# Nanobody substitutions against a bacterial Dopa 4,5-dioxygenase family protein

Target sequence: MSPEDIREYHAHIYYDAETQRAAAELRAALAERFDVALGRWRDEPVGPHPKAMYQVAFTPELFAEFVPWLMLNRRGLTILVHPDTGQDVPDHEDHPLWLGEKLDLDIEKLRAFARA

Starting nanobody, numbered sequentially like the target: QVQLQESGGGSVQPGGSLTLSCAASGYTDSNYAMGWFRQAPGKENEGVAAITAKGSYTTYADSVKGRFTISRDNAKDTVYLRMNSLKPEDTAIYYCASVWGLNLSTDTADYWGQGTQVTVSS

The predicted pose of the binder on its target:
């Protein structure tokens, strides 16, 4: 598979009760600066994600500006970046880019959803 | 909570044009990316077009490329779908939705509008 085949990327910004303000400040800052697709706040773990998070979808054209900006401005939050190749399991298991602490994703939940 | 209301549907002859509008309210902290979806009689719901929050990036289904244009006016909290060169195959209920991704999958939709009927017939 070639990078040119990637249609979009997802960033997941993880937070907890102590870091929710930092996550909110980061969300407002990135939404002001970049033209992205924001998901809802997910205050409880959903799918493979072990913590609360929100998702940001962005185009490949934005990658070279957005990802370095996240590296510099993540406010200590853990961020997972991965491509959307149409294959959820490899996208989370084989193709992740972690900013900060790597979290243990529940990949088996993704496998169960893919088999359904 | 986000509320979405479509308008602009109606009947038109093949080759005609329509523009759909989607008025949005209830945004909490930023504008959402938005999409248009449609459901033809007897078919599954399918993605038609999507646009990022500020409007710089768009995605279209292959079946509508070159004929349909998604746009937005954030001062009016409104998203548009300009449909040109309409075909009978475009007959469907059209829905707008807020989306967390641009891949036109219905799985990306968070909030849905009520739908507006578009009918293309001679």
């Amino acid at each position: 598979m070639s990078p040119e085949d990637i249609r979009e990327y997802h960033a997941h910004i993880y937070y907890d009760a102590e870091t929710q303000r930092a996550a909110a400040e980061l969300r407002a800052a990135l939404a002001e600066r970049f033209d992205v697709a924001l998901g809802r706040w997910r205050d409880e773990p959903v799918g493979p994600h072990p913590k609360a998070m929100y998702q940001v979808a962005f185009t490949p054209e934005l990658f070279a500006e957005f990802v370095p900006w996240l590296m510099l401005n993540r406010r200590g939050l853990t961020i997972l970046v991965h491509p959307d190749t149409g294959q959820d399991v490899p996208d989370h298991e084989d193709h992740p880019l972690w900013l900060g602490e790597k979290l243990d994703l529940d990949i088996e939940k993704l496998r169960a959803f893919a088999r359904a | 909570q986000v509320q979405l209301q479509e308008s602009g549907g109606g009947s038109v002859q093949p080759g005609g044009s329509l523009t759909l509008s989607c008025a949005a309210s209830g945004y909490t902290d930023s504008n959402y990316a938005m999409g248009w979806f449609r459901q033809a009689p007897g078919k599954e719901n399918e993605g038609v077009a999507a646009i990022t929050a500020k409007g710089s990036y768009t995605t279209y289904a292959d079946s509508v490329k070159g004929r349909f244009t998604i746009s937005r006016d954030n001062a009016k909290d409104t998203v548009y779908l300009r449909m040109n060169s309409l075909k009978p195959e475009d007959t469907a209920i059209y829905y707008c939705a807020s989306v967390w991704g641009l891949n036109l999958s219905t799985d990306t939709a968070d909030y849905w509008g009520q739908g507006t009927q578009v009918t293309v017939s001679s």

All structures and binding effects described here come from prediction, not measurement.

## p.Asp29Met, p.Thr52Phe and p.Leu102Val

The starting nanobody is the first template. Its Asp29 (CDR1) has no steady partner, Thr52 (CDR2) hydrogen-bonds to target Asp35, and the Leu102 backbone (CDR3) bonds to target Glu8. With all three substituted, predicted binding is much lower.

Met29 stays free and Val102 keeps the backbone bond. Phe52 spreads toward target Phe58 and Thr59 but has no hydroxyl for Asp35, a plausible cost that this candidate cannot isolate.

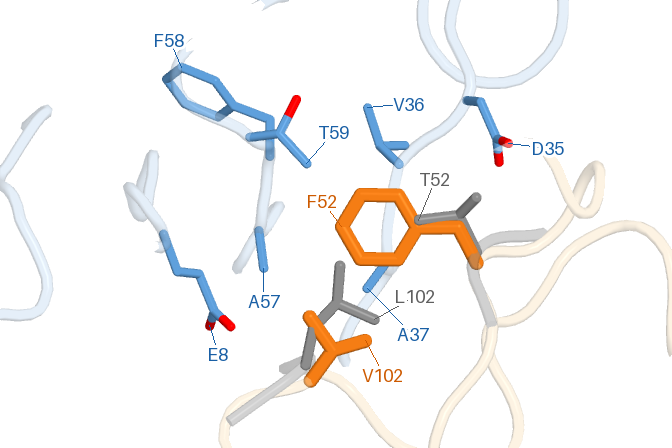
Binder p.Thr52Phe and p.Leu102Val near target Glu8, Asp35 and Phe58, with old side chains gray, new ones orange and target residues blue. Here and below, any dashes link polar atoms that lie close in one sampled model; only those that persist from model to model count as bonds in the text.

## p.Trp100Pro

Trp100 in CDR3 lies against target Gly39 and Gln55, bonding to the latter through its backbone. Set against the template, the proline variant is predicted to be superior and replaces it.

Pro100 gives up the aromatic packing but keeps the bond. Proline restricts backbone rotation, so it may hold the loop in a suitable shape.

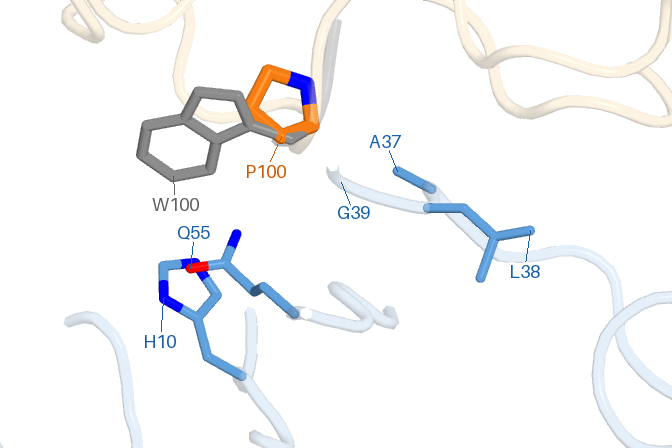
Binder p.Trp100Pro beside target Gly39 and Gln55.

## p.Leu102Met

Leu102 engages target Glu8 through its backbone. The computed outcome with methionine is essentially flat for binding, so leucine stays.

Met102 makes the same bond, suggesting that a flexible side chain of similar size serves equally well.

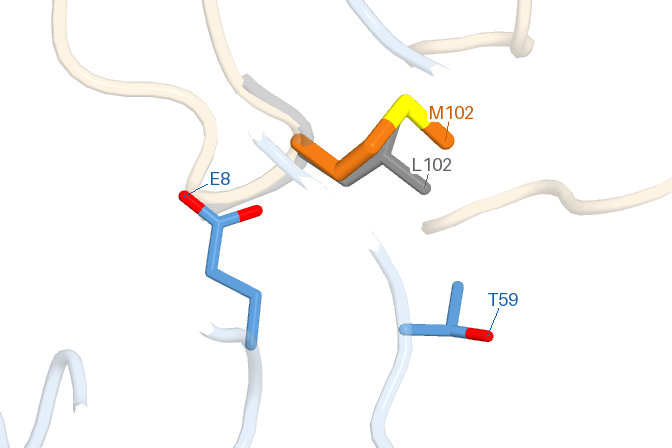
Binder p.Leu102Met near target Glu8 and Thr59.

## p.Tyr32Trp, p.Thr52Ile and p.Asn103Gly

Tyr32 in CDR1 grazes target Leu38, while Thr52 and Asn103 hydrogen-bond to target Asp35 and Asp84, respectively. The model suggests that this candidate leaves affinity far lower than before.

Trp32 finds no steady partner, Ile52 offers only packing, and Gly103 bonds to target Glu8 instead. Both target aspartates lose a side-chain partner, which may explain the decline.

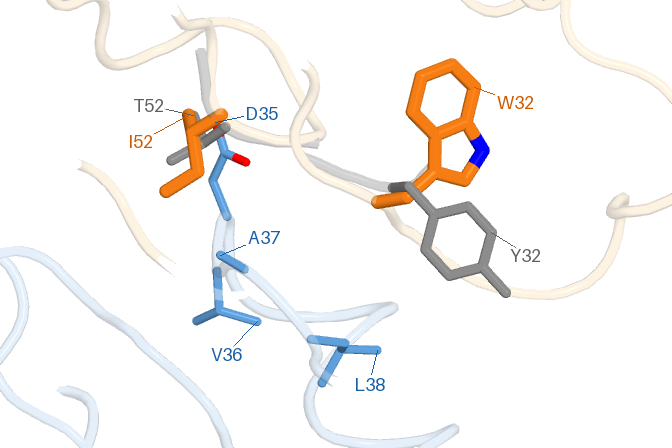
Binder p.Thr52Ile and p.Tyr32Trp beside target Asp35, Val36 and Leu38.

## p.Tyr57Arg, p.Pro100Trp and p.Ser105Asp

Tyr57 in CDR2 rests on target Asp35, Thr59, Glu61 and Leu62. Pro100 has its backbone bond to target Gln55, and Ser105 has no steady contact. In the prediction, this combination seems to hurt binding badly.

Arg57 gains a salt bridge to target Glu61 but covers less surface, Trp100 lacks the Gln55 bond, and Asp105 remains unengaged. Undoing the helpful proline probably contributes.

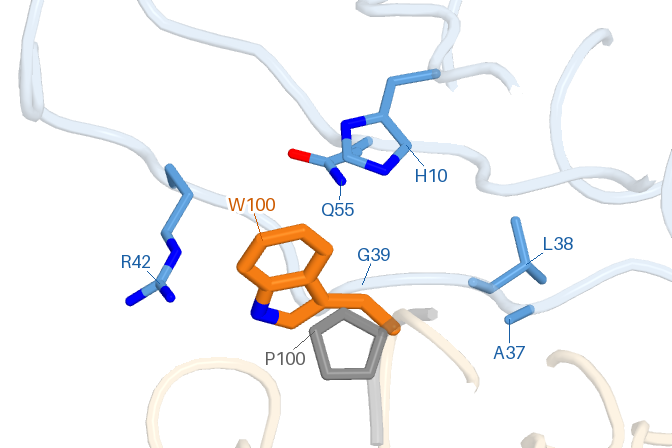
Binder p.Pro100Trp near target Gly39 and Gln55.

## p.Lys54Val

The Lys54 side chain in CDR2 hydrogen-bonds to the backbone of target Ala31 and Glu32, and its own backbone bonds to target Asp35. With valine, predicted binding is much lower.

The candidate cannot be placed reliably on the target. Lysine's amine probably caps exposed carbonyls at the end of a target helix, which valine cannot do.

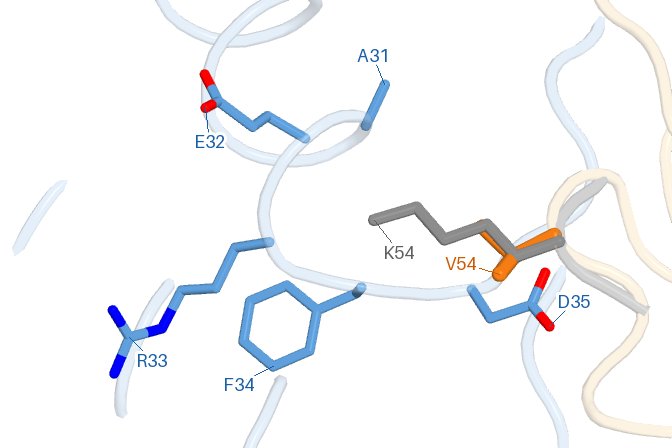
Binder p.Lys54Val laid onto the template's pose, beside target Ala31, Glu32 and Asp35.

## p.Tyr32Phe, p.Ala33Gly and p.Gly55Asp

Tyr32 brushes target Leu38, Ala33 sits against target Ala37, and the Gly55 backbone bonds to target Asp35. Compared with the template, this variant is predicted to be far inferior.

No dependable binding geometry emerges. A carboxylate so close to Asp35 could be repelled, although the CDR1 substitutions may share the blame.

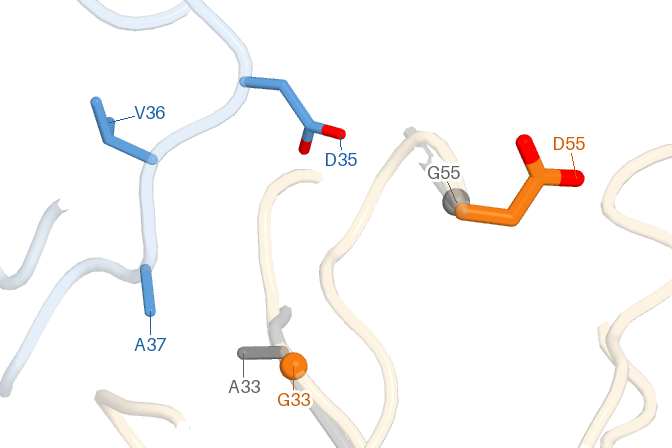
Binder p.Ala33Gly and p.Gly55Asp near target Asp35 and Ala37.

## p.Lys54Tyr

Here tyrosine replaces the lysine that reaches the backbone of target Ala31 and Glu32. The computed outcome is strongly negative for binding.

Placement is again uncertain. Since neither valine nor a large ring with a hydroxyl will do, lysine's charge and flexible reach likely matter.

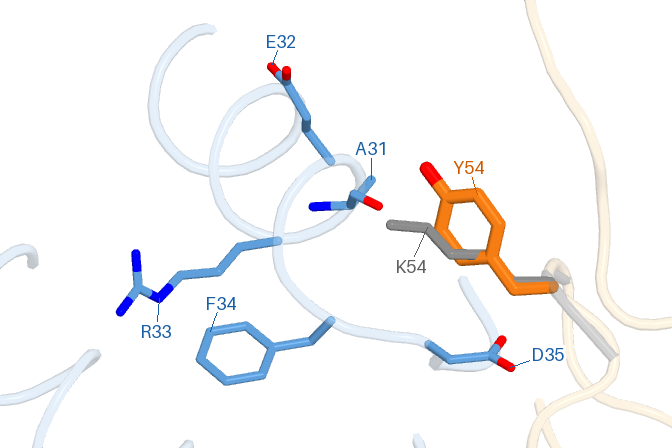
Binder p.Lys54Tyr laid onto the template's pose, near target Ala31, Glu32 and Asp35.

## p.Leu102Tyr

Leu102 contributes its backbone bond to target Glu8. The model suggests that tyrosine leaves affinity far lower than before.

Yet Tyr102 keeps that bond, adds packing, and hydrogen-bonds to the backbone of target Ala37 and Ala57. Meanwhile, binder Ala53 loses its backbone bond to target Val36, and binder Ser56 and Tyr57 stop packing against target Asp35. The ring may pry CDR2 away where slimmer methionine does not.

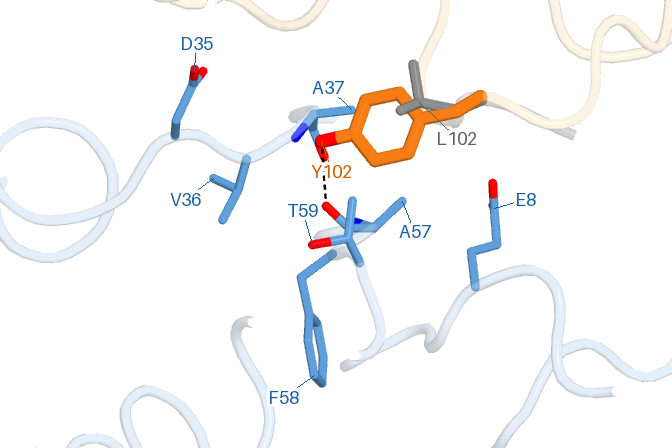
Binder p.Leu102Tyr among target Glu8, Ala37, Ala57 and Phe58.

## p.Thr52Tyr, p.Val99Ser and p.Pro100Val

Thr52 bonds to target Asp35, Val99 skims target Ala37 and Leu38, and the Pro100 backbone bonds to target Gln55. Together, the substitutions seem to hurt predicted binding severely.

The modelled complex is too uncertain to read contacts from. Crowding at position 52 and loss of proline's rigidity are both possible causes.

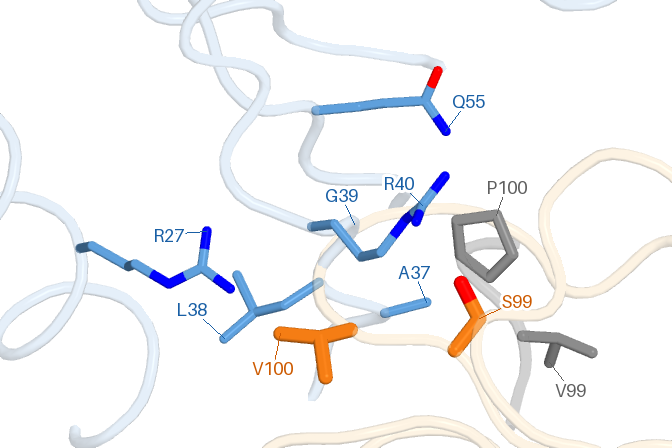
Binder p.Pro100Val and p.Val99Ser laid onto the template's pose, near target Ala37, Leu38 and Gln55.

## p.Gly101Ser

Gly101 in CDR3 lightly touches target Glu8, Ala37 and Ala57. With serine, predicted binding is higher, and this candidate becomes the template.

Ser101 adds only glancing contact with target His10 and Gln55, which hardly explains the gain. It may fill a small gap or steady the loop.

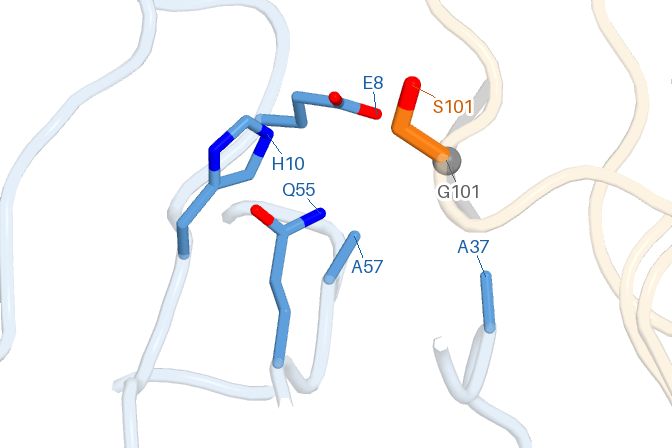
Binder p.Gly101Ser among target Glu8, His10 and Gln55.

## p.Ala53Pro, p.Gly55Ser and p.Asp110Gly

Ala53 makes backbone bonds to target Asp35 and Val36, Gly55 makes one to Asp35, and Asp110 in CDR3 forms a salt bridge with target Arg40. Against the template, this variant is predicted to be superior, and all three substitutions carry forward.

Pro53 trades its bonds for packing against Val36, Ser55 keeps its bond, and the salt bridge disappears. CDR1 gains hydrogen bonds, from Asp29 to target Trp41 and from Ser30 and Tyr32 to target Arg27. These may outweigh the losses, but no single substitution can be credited.

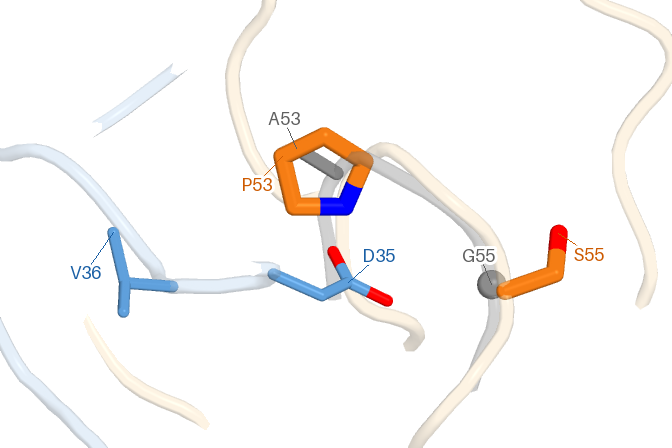
Binder p.Ala53Pro and p.Gly55Ser beside target Asp35 and Val36.

## p.Lys54Ser, p.Tyr57His and p.Val99Phe

Lys54 bonds to target Ala31, Glu32 and Asp35, Tyr57 lies on target Thr59 and Leu62, and Val99 grazes target Ala37 and Leu38. The computed outcome is heavily negative for binding.

No trustworthy placement is found. Judging by the single substitutions at position 54, losing lysine could be enough.

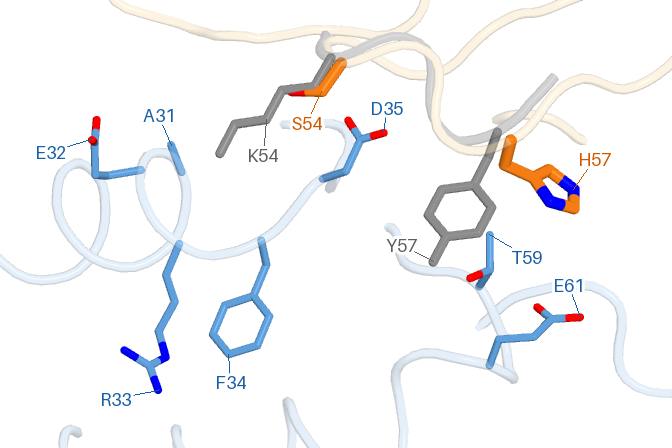
Binder p.Lys54Ser and p.Tyr57His near target Glu32, Asp35 and Thr59.

## p.Ala33Pro, p.Pro53Ala and p.Asn103Val

Ala33 and Pro53 rest against target Ala37 and Val36, respectively, and Asn103 bonds to target Asp84. The model suggests that this candidate leaves affinity much lower than before.

Pro33 keeps its contact and Ala53 regains a bond to target Asp35, but Val103 leaves Asp84 for target Arg7 and Glu8. The CDR1 bonds to target Arg27 and Trp41 also vanish, so the cost is probably shared.

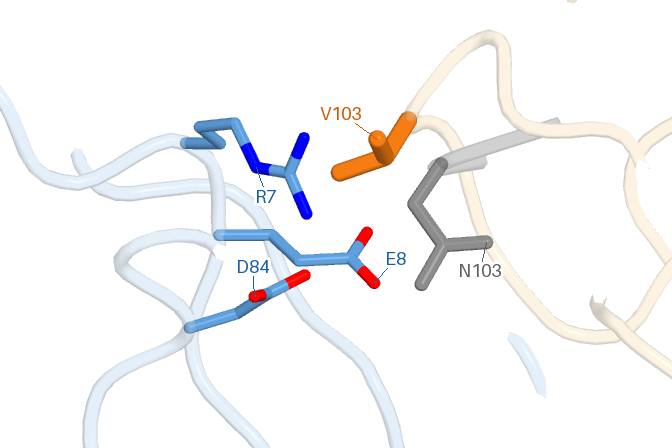
Binder p.Asn103Val near target Arg7, Glu8 and Asp84.

## p.Pro100Phe, p.Leu102Asn and p.Tyr111Ile

Pro100 and Leu102 make backbone bonds to target Gln55 and Glu8, respectively, while Tyr111 in CDR3 leans on target Arg40. This set seems to hurt modelled binding greatly.

Both backbone bonds survive, and Phe100 adds packing against target Gly39 and Arg40. However, Ile111 loses Arg40 and CDR1 again loses its hydrogen bonds, perhaps because a reshaped CDR3 shifts the nanobody.

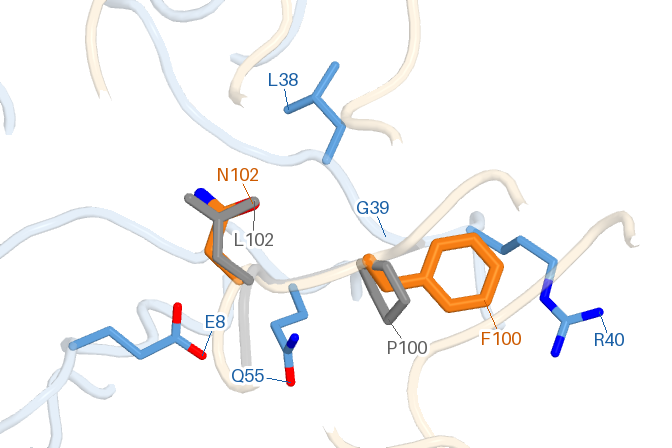
Binder p.Pro100Phe and p.Leu102Asn near target Glu8, Arg40 and Gln55.

## p.Ser101Gly

In the current template, Ser101 hydrogen-bonds to target Glu8. On reversion to glycine, predicted binding is lower, so serine stays.

That bond goes, and binder Tyr32 loses contact with target Arg27, Leu38 and Arg40. Serine is thus favored in two backgrounds, possibly because it steadies CDR3.

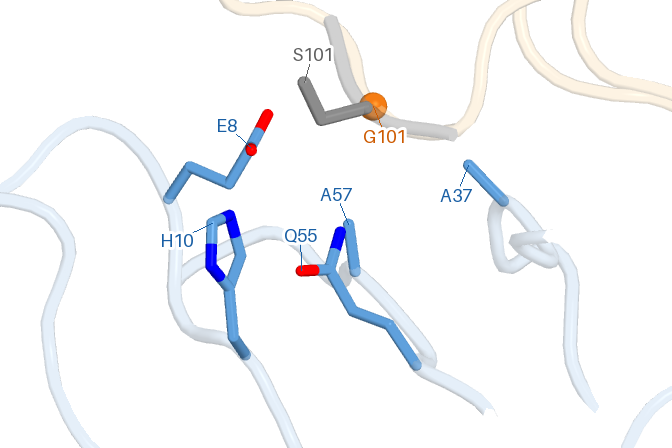
Binder p.Ser101Gly among target Glu8, His10 and Gln55.

## The resulting nanobody and what the target wants

The best design carries p.Ala53Pro, p.Gly55Ser, p.Trp100Pro, p.Gly101Ser and p.Asp110Gly. It has a confidently modelled interface and is predicted to bind far better than the starting nanobody.

Final sequence: QVQLQESGGGSVQPGGSLTLSCAASGYTDSNYAMGWFRQAPGKENEGVAAITPKSSYTTYADSVKGRFTISRDNAKDTVYLRMNSLKPEDTAIYYCASVPSLNLSTDTAGYWGQGTQVTVSS

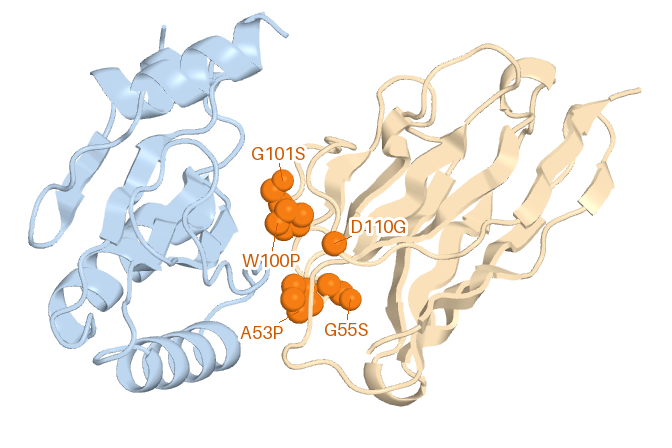
The whole final complex, with the target pale blue, the binder pale orange and side chains that differ from the start as orange spheres.

The predictions favor a CDR2 that surrounds target Asp35 with hydrogen bonds, from small hydroxyl side chains at binder positions 52 and 56 and the backbone of 54 to 56. Binder Lys54, reaching the target helix backbone, has the clearest support as an anchor.

In CDR3, they favor proline at 100 by target Gln55, serine at 101 by target Glu8, and leucine or methionine at 102. Binder Asn103 at target Asp84, Tyr57 on target Thr59 and Leu62, Tyr111 on target Arg40, and polar CDR1 residues facing target Arg27 and Trp41 look worth keeping, though none is tested alone.

They disfavor replacing Lys54, tryptophan at 100 and tyrosine at 102, and, less certainly, bulk at 52 or an acid at 55. Added contacts appear to be a poor trade when they loosen the hold on target Asp35 and Val36 without compensation elsewhere.